# Side-chain swaps in a minibinder against 6-carboxytetrahydropterin synthase

The target was 6-carboxytetrahydropterin synthase from the TACK group.

Target sequence: MIRLKVGIKGITFDAAHYTLDGGKCESLHGHTFELEVIVERKIEETTGMVMDFRELKKAIKEVISEYDHKFIIPSRHLIDIELKGPFKTELKPIPYPHATTEYIALSILNELRRKIEGKIQLRLYEGRDSFAEVSSDEQ

Starting binder: GVKVFVKDENGDRVPERLAIAALMAFLASGDDYQDSEVRLKRSDIRWALLDAYRDADGDIRITLRRLN

Co-folded model of the target and the binder:
Amino acid sequence: MIRLKVGIKGITFDAAHYTLDGGKCESLHGHTFELEVIVERKIEETTGMVMDFRELKKAIKEVISEYDHKFIIPSRHLIDIELKGPFKTELKPIPYPHATTEYIALSILNELRRKIEGKIQLRLYEGRDSFAEVSSDEQ
Amino acid sequence: GVKVFVKDENGDRVPERLAIAALMAFLASGDDYQDSEVRLKRSDIRWALLDAYRDADGDIRITLRRLN
Repeated sequence: MIRLKVGIKGITFDAAHYTLDGGKCESLHGHTFELEVIVERKIEETTGMVMDFRELKKAIKEVISEYDHKFIIPSRHLIDIELKGPFKTELKPIPYPHATTEYIALSILNELRRKIEGKIQLRLYEGRDSFAEVSSDEQ
Repeated sequence: GVKVFVKDENGDRVPERLAIAALMAFLASGDDYQDSEVRLKRSDIRWALLDAYRDADGDIRITLRRLN
């Protein structure tokens, strides 16, 4: 059984997020994230491909469009607060306890799994040398 | 990263959940932050952002005013 990998890197989006523990370090608006996505599955015998790169890129862009130019927050933070005001920036709630790079990556991975078959590995960079890596194990 | 400091008009620290709400209102409203209100759902106290700015170090500082 031949399983091969294909991937796309260098896809970016801009978003804000925050953290409140460990010295109260937070990220600002316009923080650029960069994704690398790798898909591993059986080669399709009729085409000789793992999957079409255009389809992979389209799926990634569809998912990240929901994060781009958003303020990413844990959905649990909205449960007990009310906000009223003229808002210029949309919120993107994620169903995880924190809006860290790790959980943002996990949120993106889980949305990609609904569009792409196979084992998915994802790296989410928040700077030149800092990244979170998550994968969808097929166990 | 950028630190966030949220206090009331007396200079007292506010609960973390209210600080998060204040931060969200500031970032979402930008220069119009004074038109925003925040409230914890289990509280009848409504809060306005009296002042919100980035200081010289780039940190965010917010002062909340109780409306009721």

All structures and binding effects reported here were predicted by computation, not measured in a laboratory.

## 1. M24K and E37M

M24, in the binder's first helix, packed against target I73, L78 and I81, while E37, in its second strand, formed a backbone hydrogen bond with target K84. Predicted binding was weaker than for the starting design, which remained the baseline. The mutant could not be placed reliably on the target. Burying a charged lysine among hydrophobic residues was probably costly, although E37M may also have contributed.

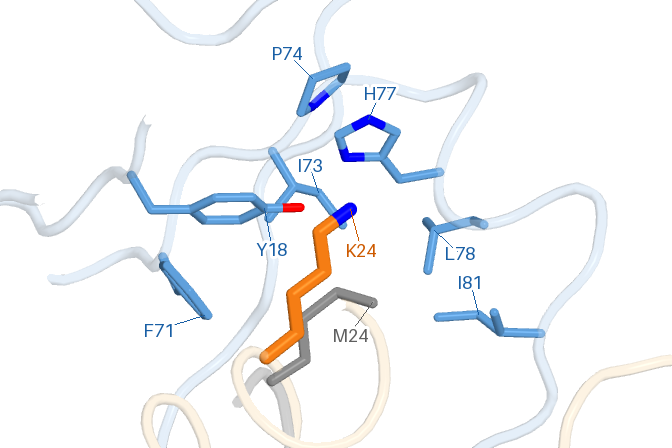
M24K overlaid on the earlier pose near target I73, L78 and I81, with the old side chain gray, the new one orange and target residues blue. Dashes in these pictures mark polar contacts in a single prediction; the description keeps to bonds found in a majority of the models.

## 2. R13Q and R54L

The binder's loop residue R13 grazed target K24, and R54, in the third strand, grazed target L28. The swaps gave no predicted change in binding and were not kept. Neither replacement held a steady target contact, suggesting that both positions were peripheral.

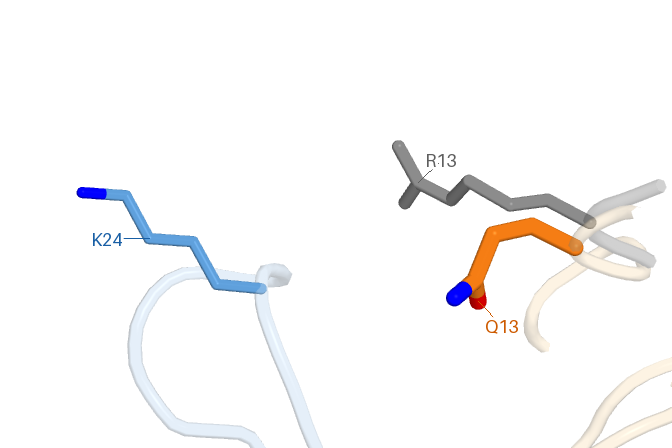
R13Q beside target K24.

## 3. A25L and S29K

Both positions lay in the first helix, A25 just reaching target L83 and F87, and S29 just reaching target P86, F87 and K88. The model suggested that the swaps hindered recognition, and they were dropped. No reliable binding arrangement emerged. Leucine may have crowded the interface, or lysine may have been repelled by target K88.

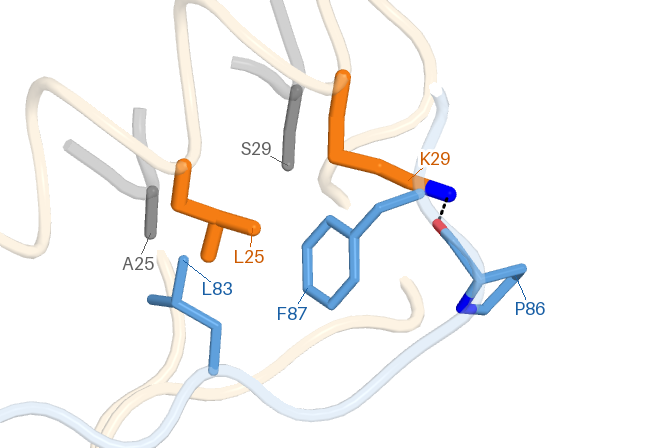
S29K and A25L near target L83, P86 and F87.

## 4. E37K

This swap reversed the charge of the strand residue whose backbone paired with target K84. Predicted affinity fell, and the baseline stood. The mutant's position on the target was uncertain. Lysine can make the same backbone bond, so the likelier cause was the loss of a negative charge beside target K84, a loss shared by E37M in mutant 1.

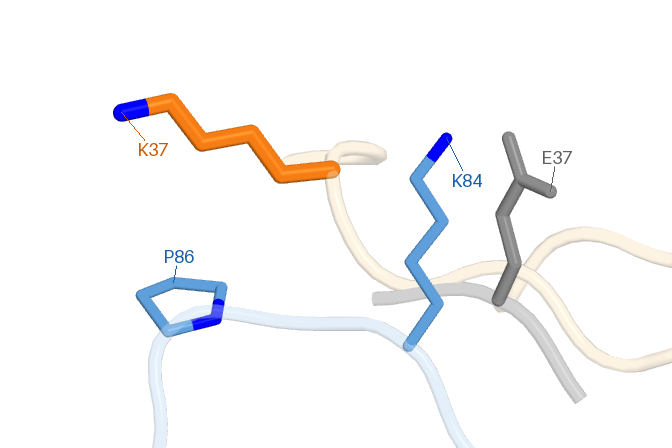
E37K overlaid on the earlier pose near target K84 and P86.

## 5. A28M and D35E

A28, in the first helix, packed against target F87 and formed backbone hydrogen bonds with target K88 and T89. The loop residue D35 rested on target P86. Predicted binding was far stronger, and this mutant became the baseline. M28 kept the alanine's contacts and also reached target L91, while E35 stayed on P86. Added hydrophobic burial by the longer methionine was a plausible cause, but neither swap was tested alone.

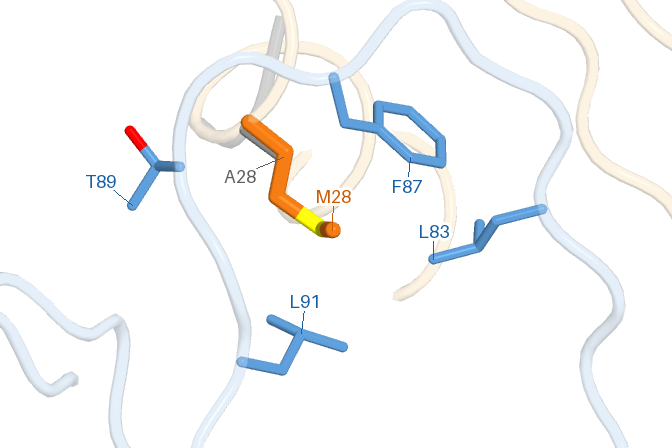
A28M among target L83, F87, T89 and L91.

## 6. R17L

R17, in the first helix, packed against target H77, hydrogen-bonded to its backbone and formed a salt bridge with target D80. The mutant was predicted to bind about as well as the baseline and was not kept. L17 packed against target H77, D80 and I81, so nonpolar contact may have offset the lost polar bonds.

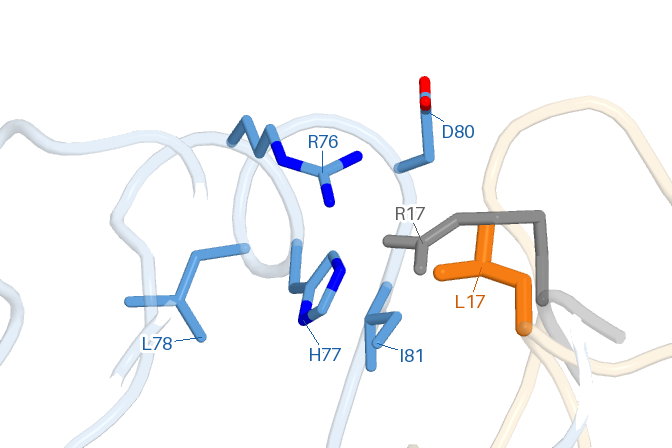
R17L near target H77, D80 and I81.

## 7. L27V

L27, in the first helix, packed against target L28 and F71. The model suggested that the swap greatly enhanced recognition, and it joined A28M and D35E in the baseline. V27 touched the same residues, and binder M24 gained contact with target H77. The shorter side chain may have let the helix sit more snugly, although the contacts alone did not explain so large an effect.

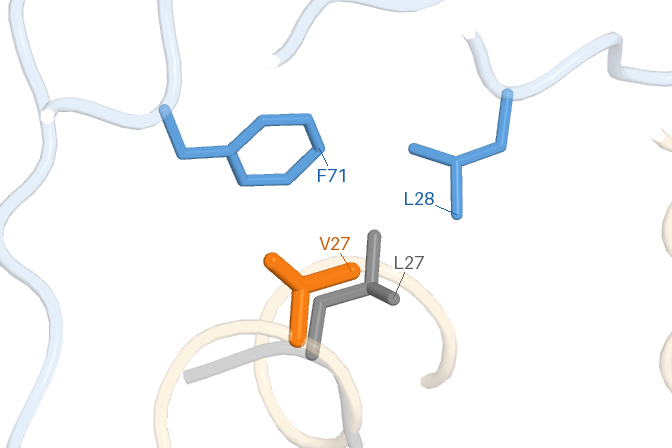
L27V against target L28 and F71.

## 8. M24L and S36A

In the baseline, M24 lay against target Y18, F71, I73, H77, L78, I81 and L83. S36, in the second strand, only brushed target K84 through F87. With both swaps, predicted affinity dropped, so neither was retained. L24 reached only target F71, I73 and L83, while A36 remained marginal. The branched leucine probably could not fill the pocket as the longer, flexible methionine had.

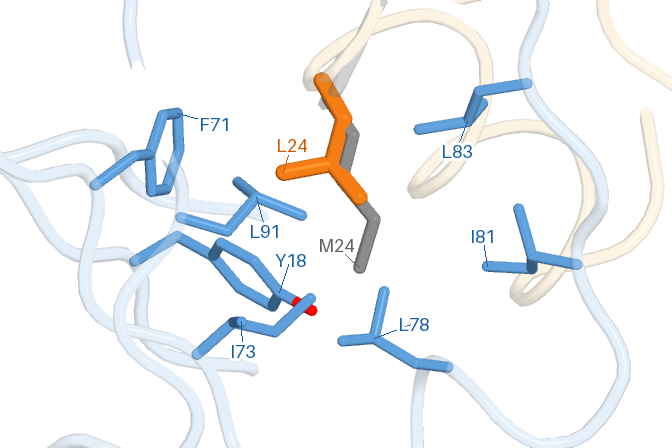
M24L among target Y18, F71, I73, L78, I81 and L83.

## 9. R17L and R54Y

R17 still bonded to target H77 and D80, whereas R54 had no lasting target contact. Predicted binding was level with the baseline, which was retained. L17 packed against target H77 and I81, and Y54 remained unengaged. As in mutant 6, leucine appeared to be an adequate substitute for R17.

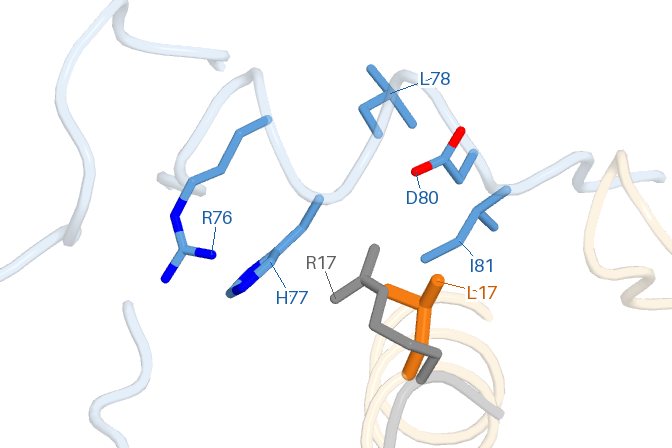
R17L beside target H77, D80 and I81.

## 10. S36A

Here the strand serine bordering target K84 through F87 was swapped alone. No change in binding was predicted, and the swap was not kept. A36 touched that stretch only lightly. The hydroxyl therefore seemed dispensable, which pointed to M24L as the cause of the loss in mutant 8.

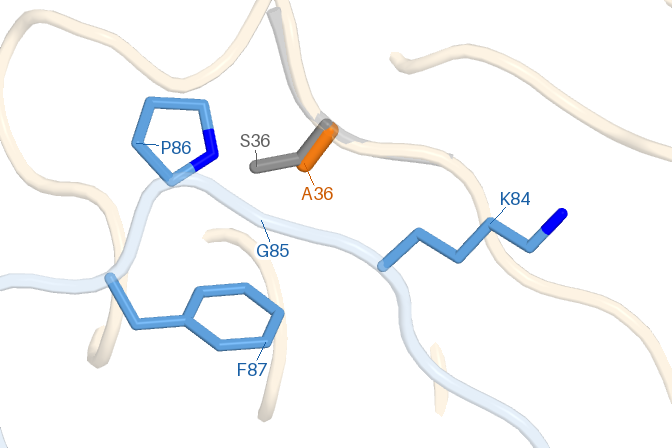
S36A alongside target K84, G85, P86 and F87.

## 11. E16P and L23M

In the first helix, E16 sat near the like-charged target E26, and L23 packed against target Y18 and F71. The model suggested that the swaps left recognition essentially unaffected, and they were set aside. P16 only grazed E26, while M23 kept Y18 and exchanged F71 for E26. Relief of charge repulsion may have been balanced by poorer packing, or both effects may have been small.

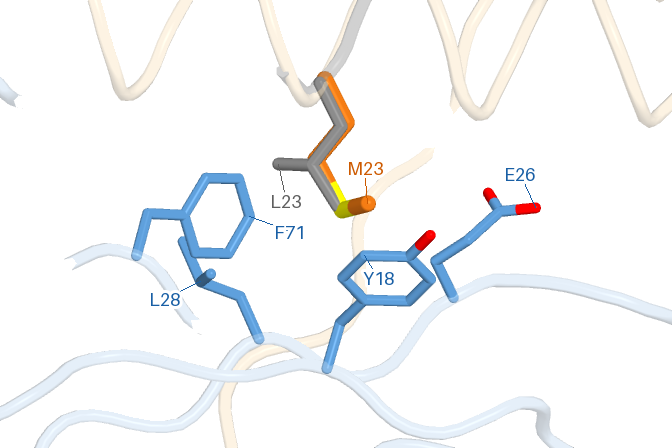
L23M near target Y18, E26, L28 and F71.

## 12. V2T and M24L

V2, in the first strand, formed a backbone hydrogen bond with target L28, and M24 occupied the pocket around target I73, L78 and I81. Predicted affinity declined, and the baseline was unchanged. T2 preserved the backbone bond, but L24 again lost target Y18, H77, L78 and I81. This repeat of mutant 8 implicated the leucine, although an effect of V2T was not excluded.

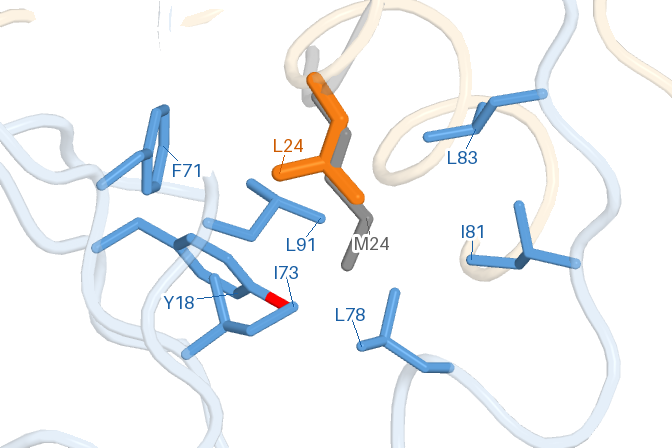
M24L surrounded by target Y18, F71, I73, L78, I81 and L83.

## 13. D31R

The binder's loop residue D31 made only glancing contact with target K88. Predicted binding matched the baseline, and the swap was not adopted. R31 found no steady partner. Unlike position 37, this site tolerated charge reversal, probably because a long side chain could turn toward solvent.

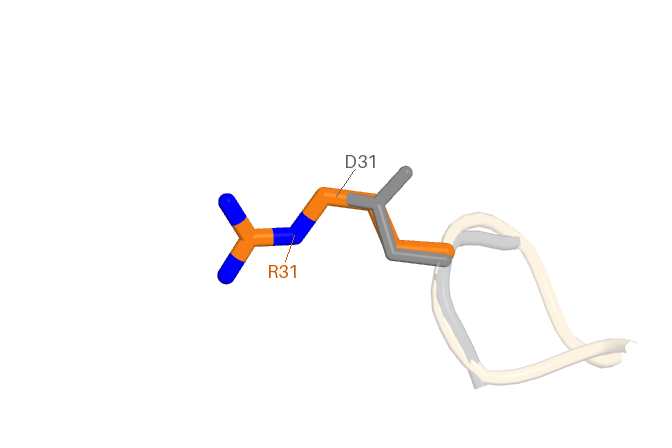
D31R, with no target residue close enough to be drawn.

## 14. V4F and V38A

V4, in the first strand, packed against target E26 and paired with its backbone. V38, in the second strand, packed against target L83. The mutant was predicted to be a far poorer binder and was discarded. F4 kept the backbone bond and spread onto target S27 and L28, whereas A38 scarcely reached L83. A gap beside L83, crowding by the aromatic ring, or both could have been responsible.

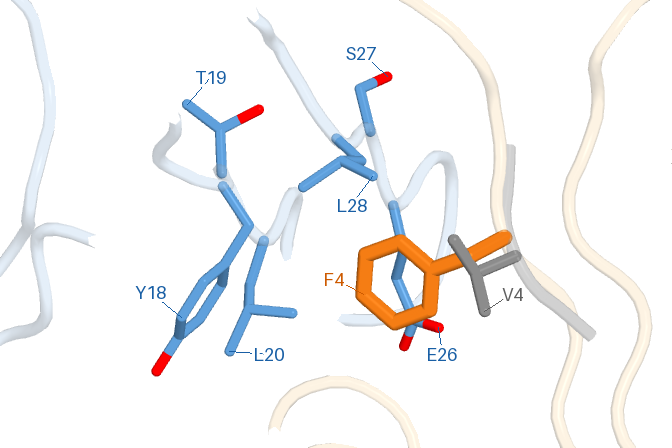
V4F near target E26, S27 and L28.

## 15. K3P and A25G

K3, in the first strand, lightly touched target C25, E26 and S27, and the helical A25 lightly touched target L83 and F87. The model suggested that the swaps severely hindered recognition, and they were dropped. Both new residues remained marginal, but binder R17 lost its hydrogen bond to target H77, and binder E35 left target P86. Proline disrupts strands and glycine destabilizes helices, so either may have disturbed the binder's shape.

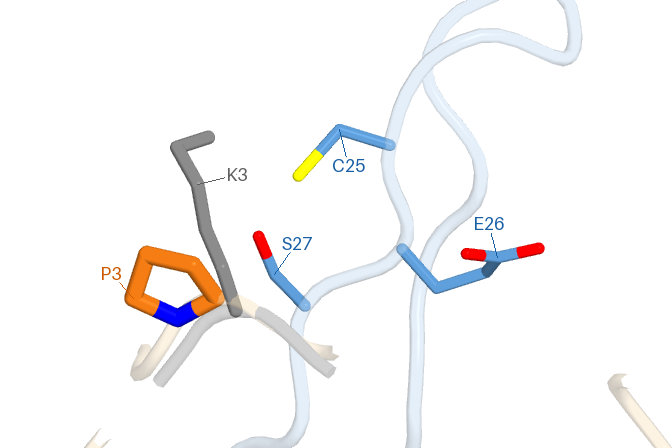
K3P beside target C25, E26 and S27.

## 16. K41F

The binder's loop residue K41 lay along target I79 through E82, hydrogen-bonding to the I79 backbone and pairing its own backbone with D80. Predicted affinity fell, and the baseline held. F41 kept only the D80 contacts, and binder R17 lost its hold on target H77. The rigid ring could not donate lysine's side-chain hydrogen bond and probably suited this acidic stretch less well.

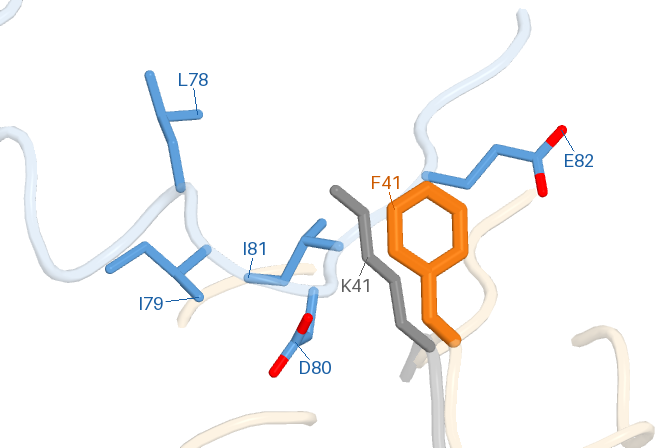
K41F near target I79, D80, I81 and E82.

## Final design and target preferences

The best design was mutant 7, which carried L27V, A28M and D35E and was predicted to bind far more strongly than the starting binder, with a confidently modelled interface.

Final binder: GVKVFVKDENGDRVPERLAIAALMAFVMSGDDYQESEVRLKRSDIRWALLDAYRDADGDIRITLRRLN

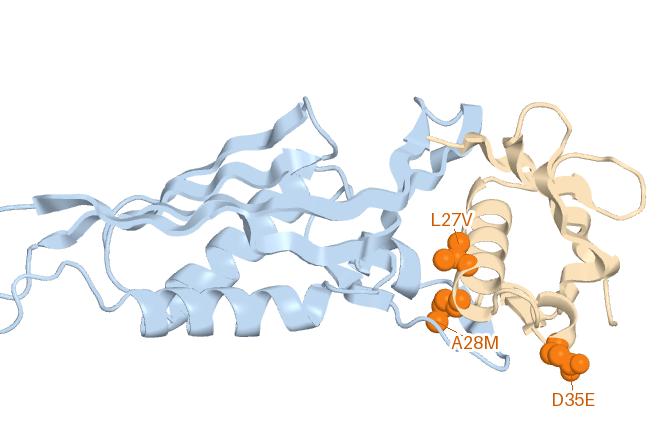
The final complex, with the target pale blue, the binder pale orange and the side chains that differ from the start shown as orange spheres.

The predictions favored a hydrophobic helix face with closely fitted side chains. Binder position 24 suited a long, flexible methionine in the pocket formed by target Y18, F71, I73, H77, L78, I81 and L83. Position 27 suited a compact valine against target L28 and F71. Methionine at 28, reaching target F87 and L91, was favored together with glutamate at 35. Position 17 accepted either arginine or leucine.

Backbone pairing flanked this helix, joining binder V2 and V4 to target L28 and E26, and binder E37, R39 and K41 to target K84, E82 and D80. Along the latter edge, the best model had complementary charges, with glutamate at 37 beside target K84 and with R39 and K41 facing the acidic residues. Binder V38 covered target L83.

The predictions argued against lysine at 37, phenylalanine at 41, and probably leucine or lysine at 24. The pairs A25L with S29K, V4F with V38A, and K3P with A25G were also disfavored, though their individual effects were unresolved. The swaps tried at peripheral binder positions 13, 31, 36 and 54 made little predicted difference.